Mutating a nanobody against a DUF3303 protein

The target is a DUF3303 domain-containing protein from Alphaproteobacteria, possibly one domain of a longer chain. All structures and binding outcomes described here come from computation, not from measurement.

Target sequence: MLYHLKYVLYDDKKLAAQEYYKNMTQEERDGEFPEGVTKIARVHNSASGYGYVIVDAESHEKLHGFMMSWAPMCTFPQVEAMIDDEGLLKVI

Starting nanobody (VHH) sequence: EVQLVESGGGLVQAGESLRLSCAASGSLLRYIEPGWYRQPPGKQREGVAAINIFNRTKYAESVKGRFAISKANAKNTVYLQMNSLRPEDTAVYYCKVEDLDNEYWGQGTQVTVSS

Predicted complex (target, then binder):
Amino acid sequence: MLYHLKYVLYDDKKLAAQEYYKNMTQEERDGEFPEGVTKIARVHNSASGYGYVIVDAESHEKLHGFMMSWAPMCTFPQVEAMIDDEGLLKVI
Amino acid sequence: EVQLVESGGGLVQAGESLRLSCAASGSLLRYIEPGWYRQPPGKQREGVAAINIFNRTKYAESVKGRFAISKANAKNTVYLQMNSLRPEDTAVYYCKVEDLDNEYWGQGTQVTVSS
Repeated sequence: MLYHLKYVLYDDKKLAAQEYYKNMTQEERDGEFPEGVTKIARVHNSASGYGYVIVDAESHEKLHGFMMSWAPMCTFPQVEAMIDDEGLLKVI
Repeated sequence: EVQLVESGGGLVQAGESLRLSCAASGSLLRYIEPGWYRQPPGKQREGVAAINIFNRTKYAESVKGRFAISKANAKNTVYLQMNSLRPEDTAVYYCKVEDLDNEYWGQGTQVTVSS
């Protein structure tokens, strides 16, 4: 199931959150997308401290597990169910 | 302010095991890198193990394969399983958590490994 997410770093924590992520090793980052959640795309507005992620998640519970791992750093004010072109053709 | 209480330390013989627990007074979901540190007699405090927000673990080389960190968010508790203990592991063991601004430390628990 495809989801379009907006993340927003906490207002006064942007630089600290960016520094934390920058200082992670590759092995630490490899856990960022847990089992059952695949990154399709991610873009960042680094200056304003928000971004967008498209993920393929196997379930709502796995999607929420992914979002909650980020609780120290950000909120997700937009969580939208999406379909791709193949999915669109099945429902129109 | 979060409070951390360590337990499970003691005196053991070389080759035995201990499990340390660190109970947090609040939700562990707030913290970015729960971990264990130790201070051997007459030495500086050193990192032992940490677990990141993505549940990836890292270990000091001297404990790799013998120690295992875990956390139970439902219990707000961080664990350190210490197997195949050696006299060199003798230290005060400290639990630490941090948010993006501050670090919070427990009072420590003594682990003594006799030969």

Residues are numbered sequentially along each chain, without an antibody numbering scheme. The starting design meets the target with all three CDR loops. In CDR1, Ile32 rests on the target's Tyr20 and Pro72 and hydrogen-bonds through its backbone to Tyr20, while Glu33 lies near the like-charged target Glu28. In CDR2, Ile53 contacts the target's Tyr20 and Met73, and Phe54 sits against its Met24, Gly31, Glu32 and Trp70. The binder's Asn52, Arg56 and Lys58 gather around target Glu28, with Asn52 bonding to its backbone and Lys58 forming a salt bridge. In CDR3, Leu100 lies across the target's Lys13, Ala16, Ala17 and Met73, and Asp101 pairs with Lys13.

Each design is made from, and compared with, the baseline, meaning the best design so far. Mutations always refer to the binder.

Design 1. E33K + L100I is expected to hurt binding. Lys33 in CDR1 could in principle relieve repulsion from target Glu28, while Ile100 in CDR3 moves a branch closer to the backbone at a largely nonpolar contact. The model cannot place this variant reliably, so neither effect can be checked.

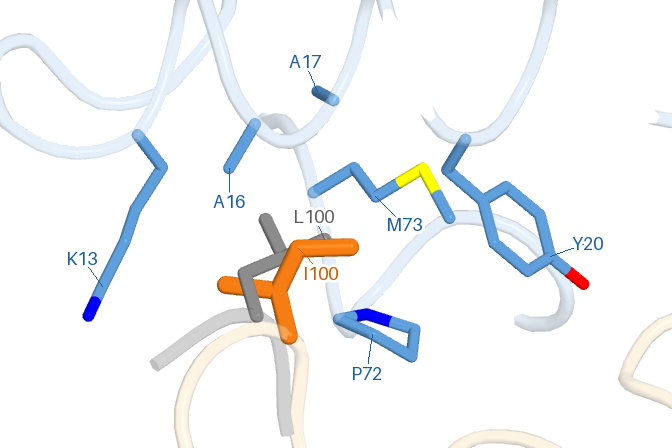
L100I near target Lys13, Ala16, Ala17, Tyr20 and Met73, with the old side chain gray, the new one orange and target residues blue. The close-ups each come from a single predicted structure, whose polar contacts are dashed; a bond that most other predictions lack is treated as absent in the text.

Design 2. I53M + R56N is expected to make little difference. In CDR2, Met53 keeps target Tyr20 and Met73 and adds Trp70 and Pro72. The shorter Asn56 keeps target Glu28 but gives up arginine's contact with Gly31 and its hydrogen bond to the Asp30 backbone. The hydrogen bonds from binder Ile32 and Asn52 also disappear. Gains and losses may cancel, and the baseline stands.

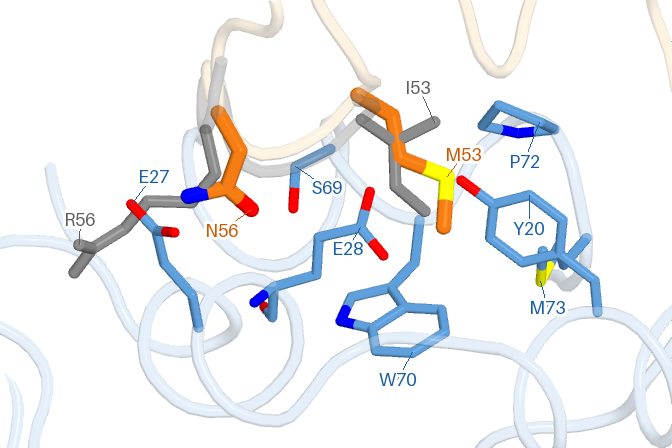
I53M + R56N with target Tyr20, Glu28, Trp70, Pro72 and Met73.

Design 3. F54I is expected to hurt badly. Phe54 lays a flat ring against target Met24, Gly31, Glu32 and Trp70, whereas the isoleucine variant has no dependable docked position. Hydrophobicity alone seems insufficient here.

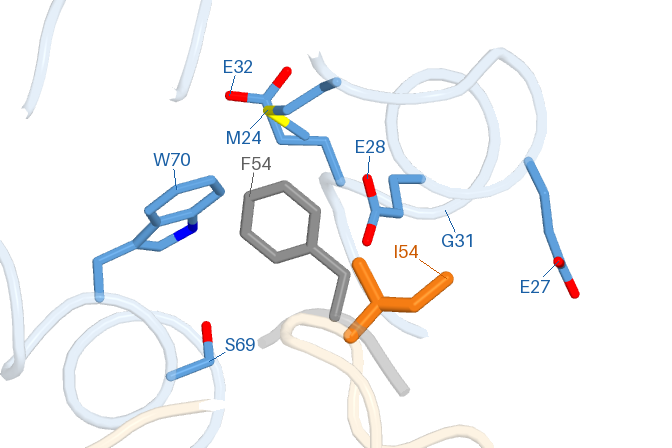
F54I beside target Met24, Gly31, Glu32 and Trp70.

Design 4. With F54D + D101E, predicted binding suffers greatly, and the pose is uncertain. Asp54 replaces the ring with a negative charge near target Glu32, and Glu101 lengthens the side chain that paired with target Lys13. Losing the ring is the likelier cause, given design 3, but the two mutations are not separated.

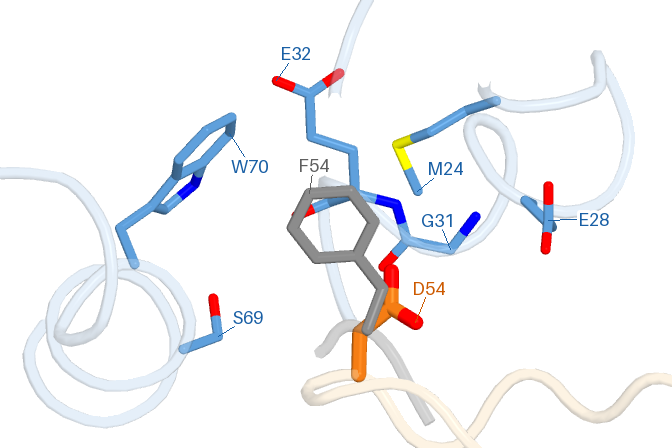
F54D, laid onto the baseline's pose, with target Met24, Glu28, Glu32 and Trp70.

Design 5. Y31G + E33G is expected to hurt. These CDR1 mutations remove a tyrosine that only grazes target Pro72 and an acid near target Glu28. No reliable complex emerges. Two glycines may loosen the loop enough to outweigh any relief of charge repulsion.

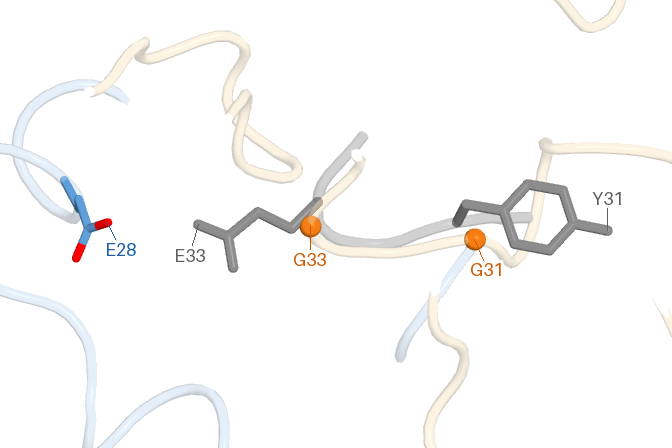
Y31G + E33G, shown with target Glu28.

Design 6. L29F + D101E is expected to help. In CDR1, Leu29 only skims target Met68, Ala71 and Pro72, whereas Phe29 settles against Met68. In CDR3, Glu101 loses the salt bridge to target Lys13 and just brushes Asp12. Ring-to-methionine packing is a plausible source of the gain, though the mutations arrive together. Both enter the baseline.

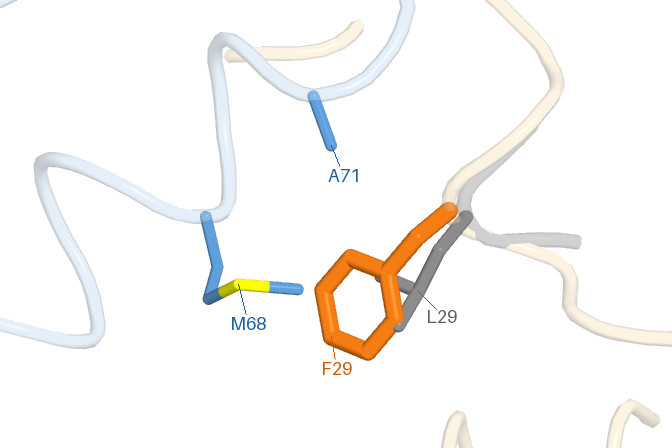
L29F next to target Met68 and Ala71.

Design 7. F54M is expected to hurt severely. Methionine is long and nonpolar, but lacks the broad face that Phe54 presents to the patch around target Gly31 and Trp70. The variant cannot be docked with confidence, again suggesting that shape matters.

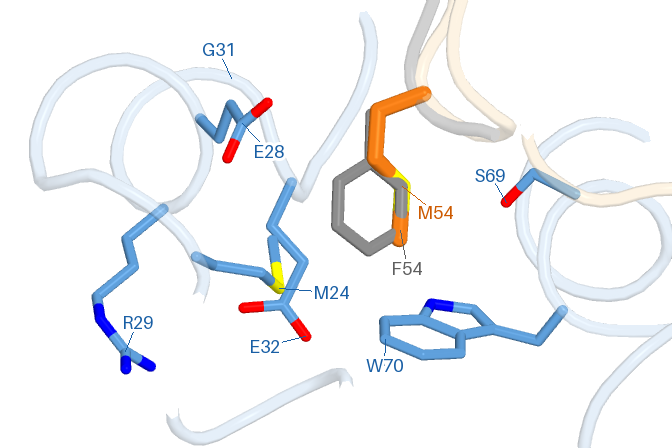
F54M among target Met24, Gly31, Glu32 and Trp70.

Design 8. The pair R56H + L100I is expected to hurt. His56 contacts target Glu27 and Glu28 but loses Asp30 and Gly31, and is mostly uncharged beside these acids. Leu100, which in this baseline also reaches target Tyr20, becomes an isoleucine that keeps Ala16, Tyr20 and Met73 but loses Lys13 and Ala17. Either loss could be responsible.

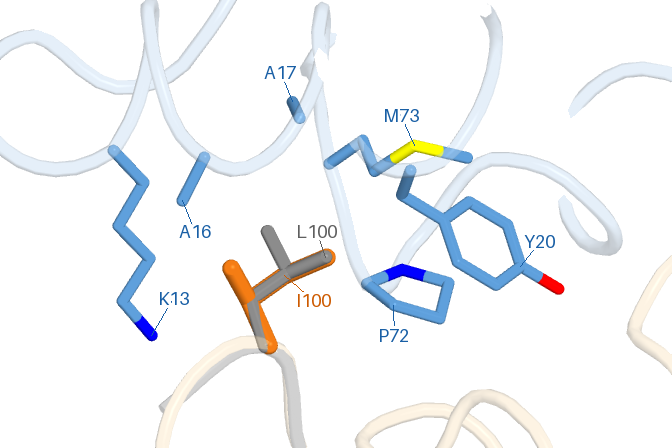
L100I against target Lys13, Ala16, Ala17, Tyr20 and Met73.

Design 9. Y31I is expected to do major harm to binding, and leaves the pose unresolved. The slight contact between Tyr31 and target Pro72 does not explain so large an effect. The tyrosine may instead support the shape of CDR1.

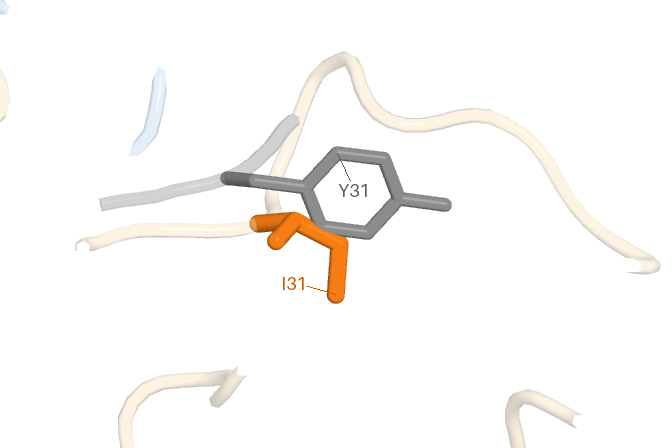
Y31I, with no target residue close enough to be drawn.

Design 10. R30A + F54K is expected to hurt a great deal. Ala30 removes a CDR1 arginine that scarcely meets target Pro72, and Lys54 replaces the ring with a flexible, charged chain. Despite the acids nearby, no trustworthy pose results. This fits the other mutations at 54, although Ala30 may contribute.

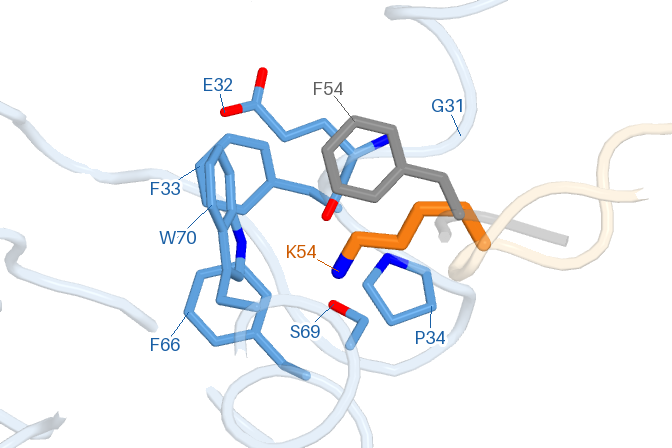
F54K, laid onto the baseline's pose, near target Gly31, Glu32, Phe33, Phe66 and Trp70.

Design 11. For I32Y + L100S, the expected harm is large. Tyr32 adds bulk where isoleucine fits against target Tyr20 and Pro72, while the small, polar Ser100 removes leucine's nonpolar cover over target Ala16, Ala17 and Met73. Crowding, lost packing or both may be responsible, but the modelled complex is too uncertain to tell.

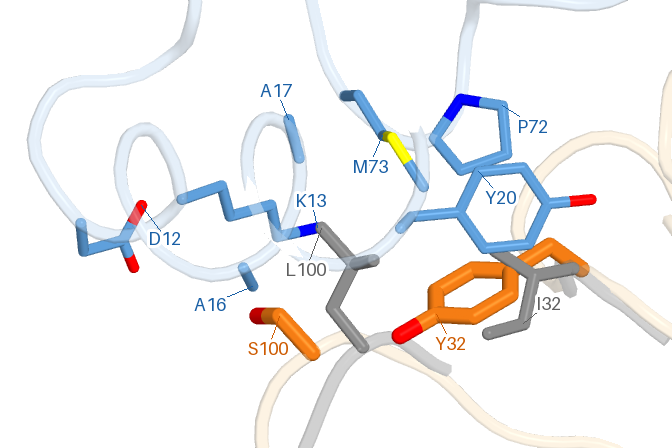
I32Y + L100S with target Ala16, Ala17, Tyr20, Pro72 and Met73.

Design 12. F29E is expected to hurt. Glu29 abandons target Met68 and makes only glancing contact with Pro72. Elsewhere, binder Glu33 leaves target Glu28 to pack against and hydrogen-bond with Tyr20, and the backbone of binder Ile53 also bonds to Tyr20. These gains do not compensate, suggesting that the nonpolar contact at 29 is valuable.

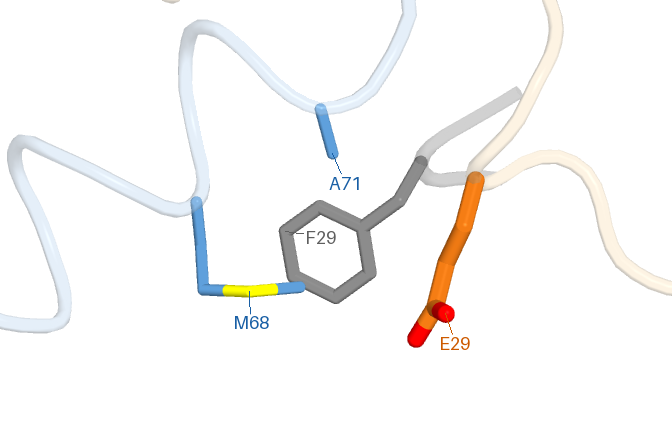
F29E beside target Met68 and Ala71.

Design 13. On its own, I53M is expected to help. Met53 trades target Tyr20 for Trp70 and Pro72 while keeping Met73. Its longer, unbranched chain probably fits this nonpolar loop and helix end better. In design 2, R56N may have masked the benefit, although that baseline differed. Met53 is carried forward.

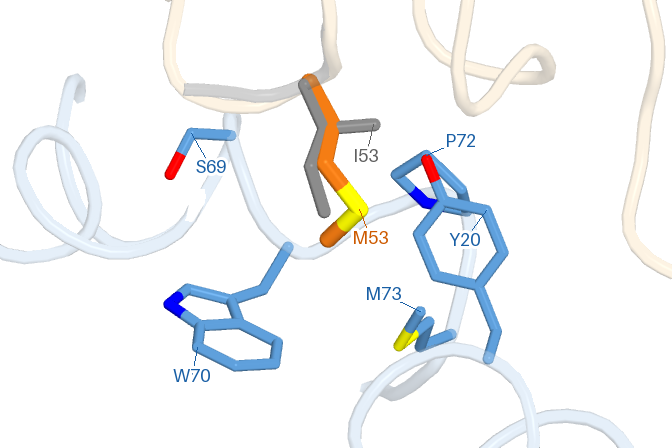
I53M with target Tyr20, Trp70, Pro72 and Met73.

Design 14. F54L is expected to hurt heavily. Leucine branches at the same atom as phenylalanine but offers less surface to target Met24 and Trp70, and the model finds no convincing placement. None of the three nonaromatic, hydrophobic replacements stands in for the ring.

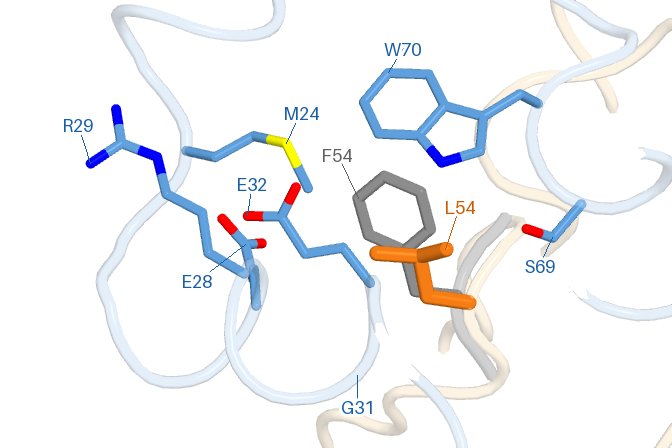
F54L, laid onto the baseline's pose, near target Met24, Gly31, Glu32 and Trp70.

Design 15. Together, I32V + R56K are expected to help. The smaller Val32 retains target Tyr20 and Pro72. In this baseline, Arg56 hydrogen-bonds to the backbone of target Glu27. Lys56 loses that bond and the Asp30 contact, but lies against Glu27, Glu28 and Gly31, keeping a positive charge by the acidic helix. The contacts do not clearly explain the gain, and neither mutation can be credited alone. Both join the baseline.

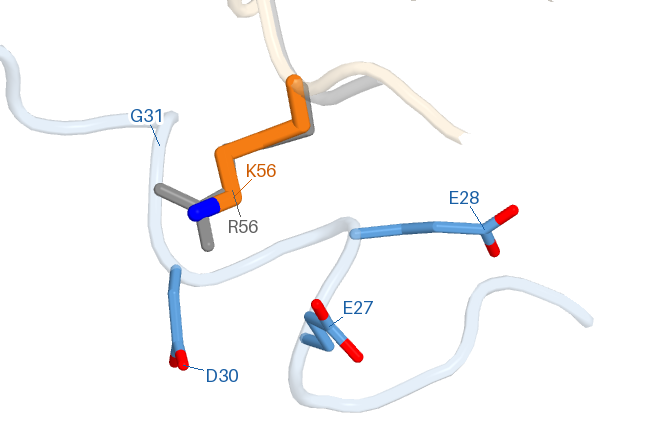
R56K alongside target Glu27, Glu28, Asp30 and Gly31.

Design 16. F29I + E101Q is expected to hurt. Ile29 touches target Ala71 instead of Met68. The neutral Gln101 rests against target Lys13, where Glu101 has only marginal contact with Asp12 and Lys13. Losing Met68 echoes design 12, but removing the negative charge near Lys13 could also matter.

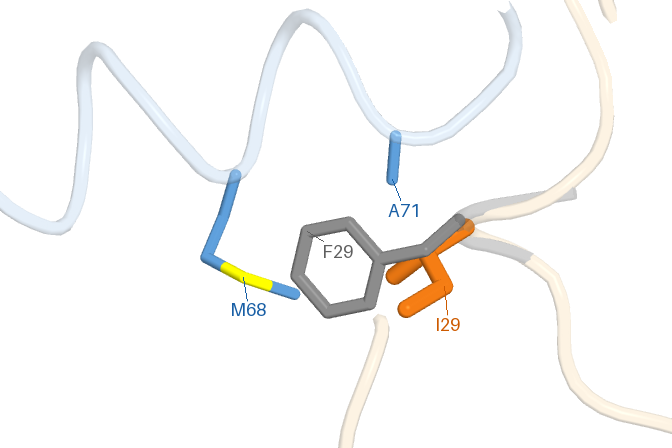
F29I near target Met68 and Ala71.

Design 17. Reverting position 53 with M53I is expected to hurt. Isoleucine keeps target Met73 but no longer reaches Trp70 or Pro72. This mirrors design 13 and supports the inference that methionine's reach is useful. The baseline keeps Met53.

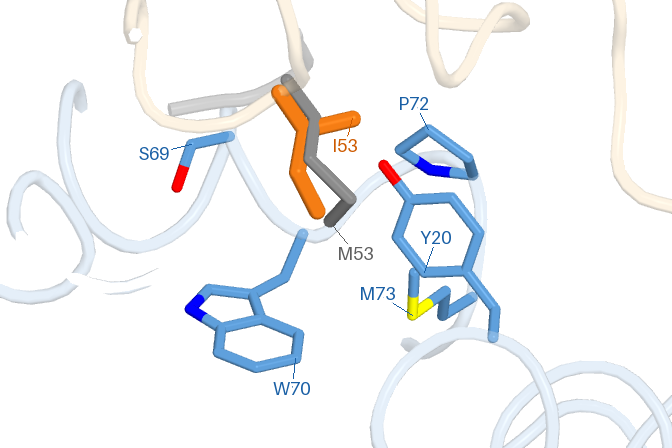
M53I with target Tyr20, Trp70, Pro72 and Met73.

The best design overall is design 15, which carries L29F + I32V + I53M + R56K + D101E. It is predicted to bind far better than the start, with a confidently modelled interface.

Final sequence: EVQLVESGGGLVQAGESLRLSCAASGSLFRYVEPGWYRQPPGKQREGVAAINMFNKTKYAESVKGRFAISKANAKNTVYLQMNSLRPEDTAVYYCKVEDLENEYWGQGTQVTVSS

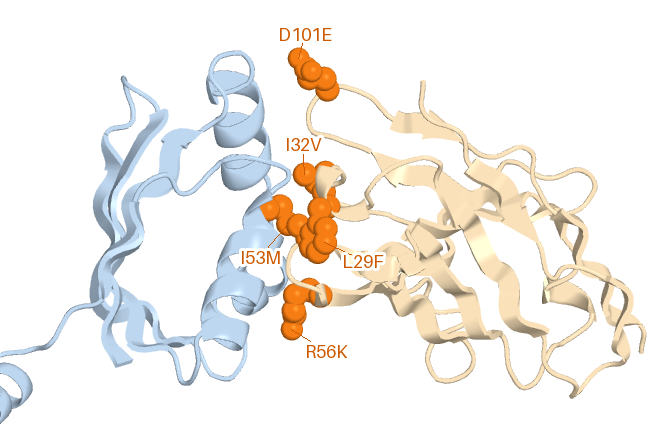
The final complex, with the target pale blue, the binder pale orange and side chains that differ from the start as orange spheres.

Against this target, the predictions favor close nonpolar packing with positive charge beside the acidic helix. The clearest preference is for binder Phe54 against target Met24, Arg29, Gly31, Glu32 and Trp70. Every replacement tried there fares far worse, though no other aromatic is tested. Position 53 favors a long, flexible methionine reaching target Trp70, Pro72 and Met73, and position 29 favors phenylalanine on target Met68. The best design also has a compact valine at 32 against target Tyr20 and Pro72, and leucine at 100 across the Ala16 to Tyr20 helix face, though these positions are only tested in paired mutations. Binder Lys56 and Lys58 complement target Glu27 and Glu28, with Asn52 bonding to the Glu28 backbone, while the salt bridge from position 101 appears dispensable.

The predictions argue against replacing Phe54, putting an acid at 29, or exchanging Tyr31 despite its slight contact. More tentatively, they discourage bulk at 32 and isoleucine or serine at 100. Binder Glu33 remains near target Glu28, and neither design that changes it is expected to help.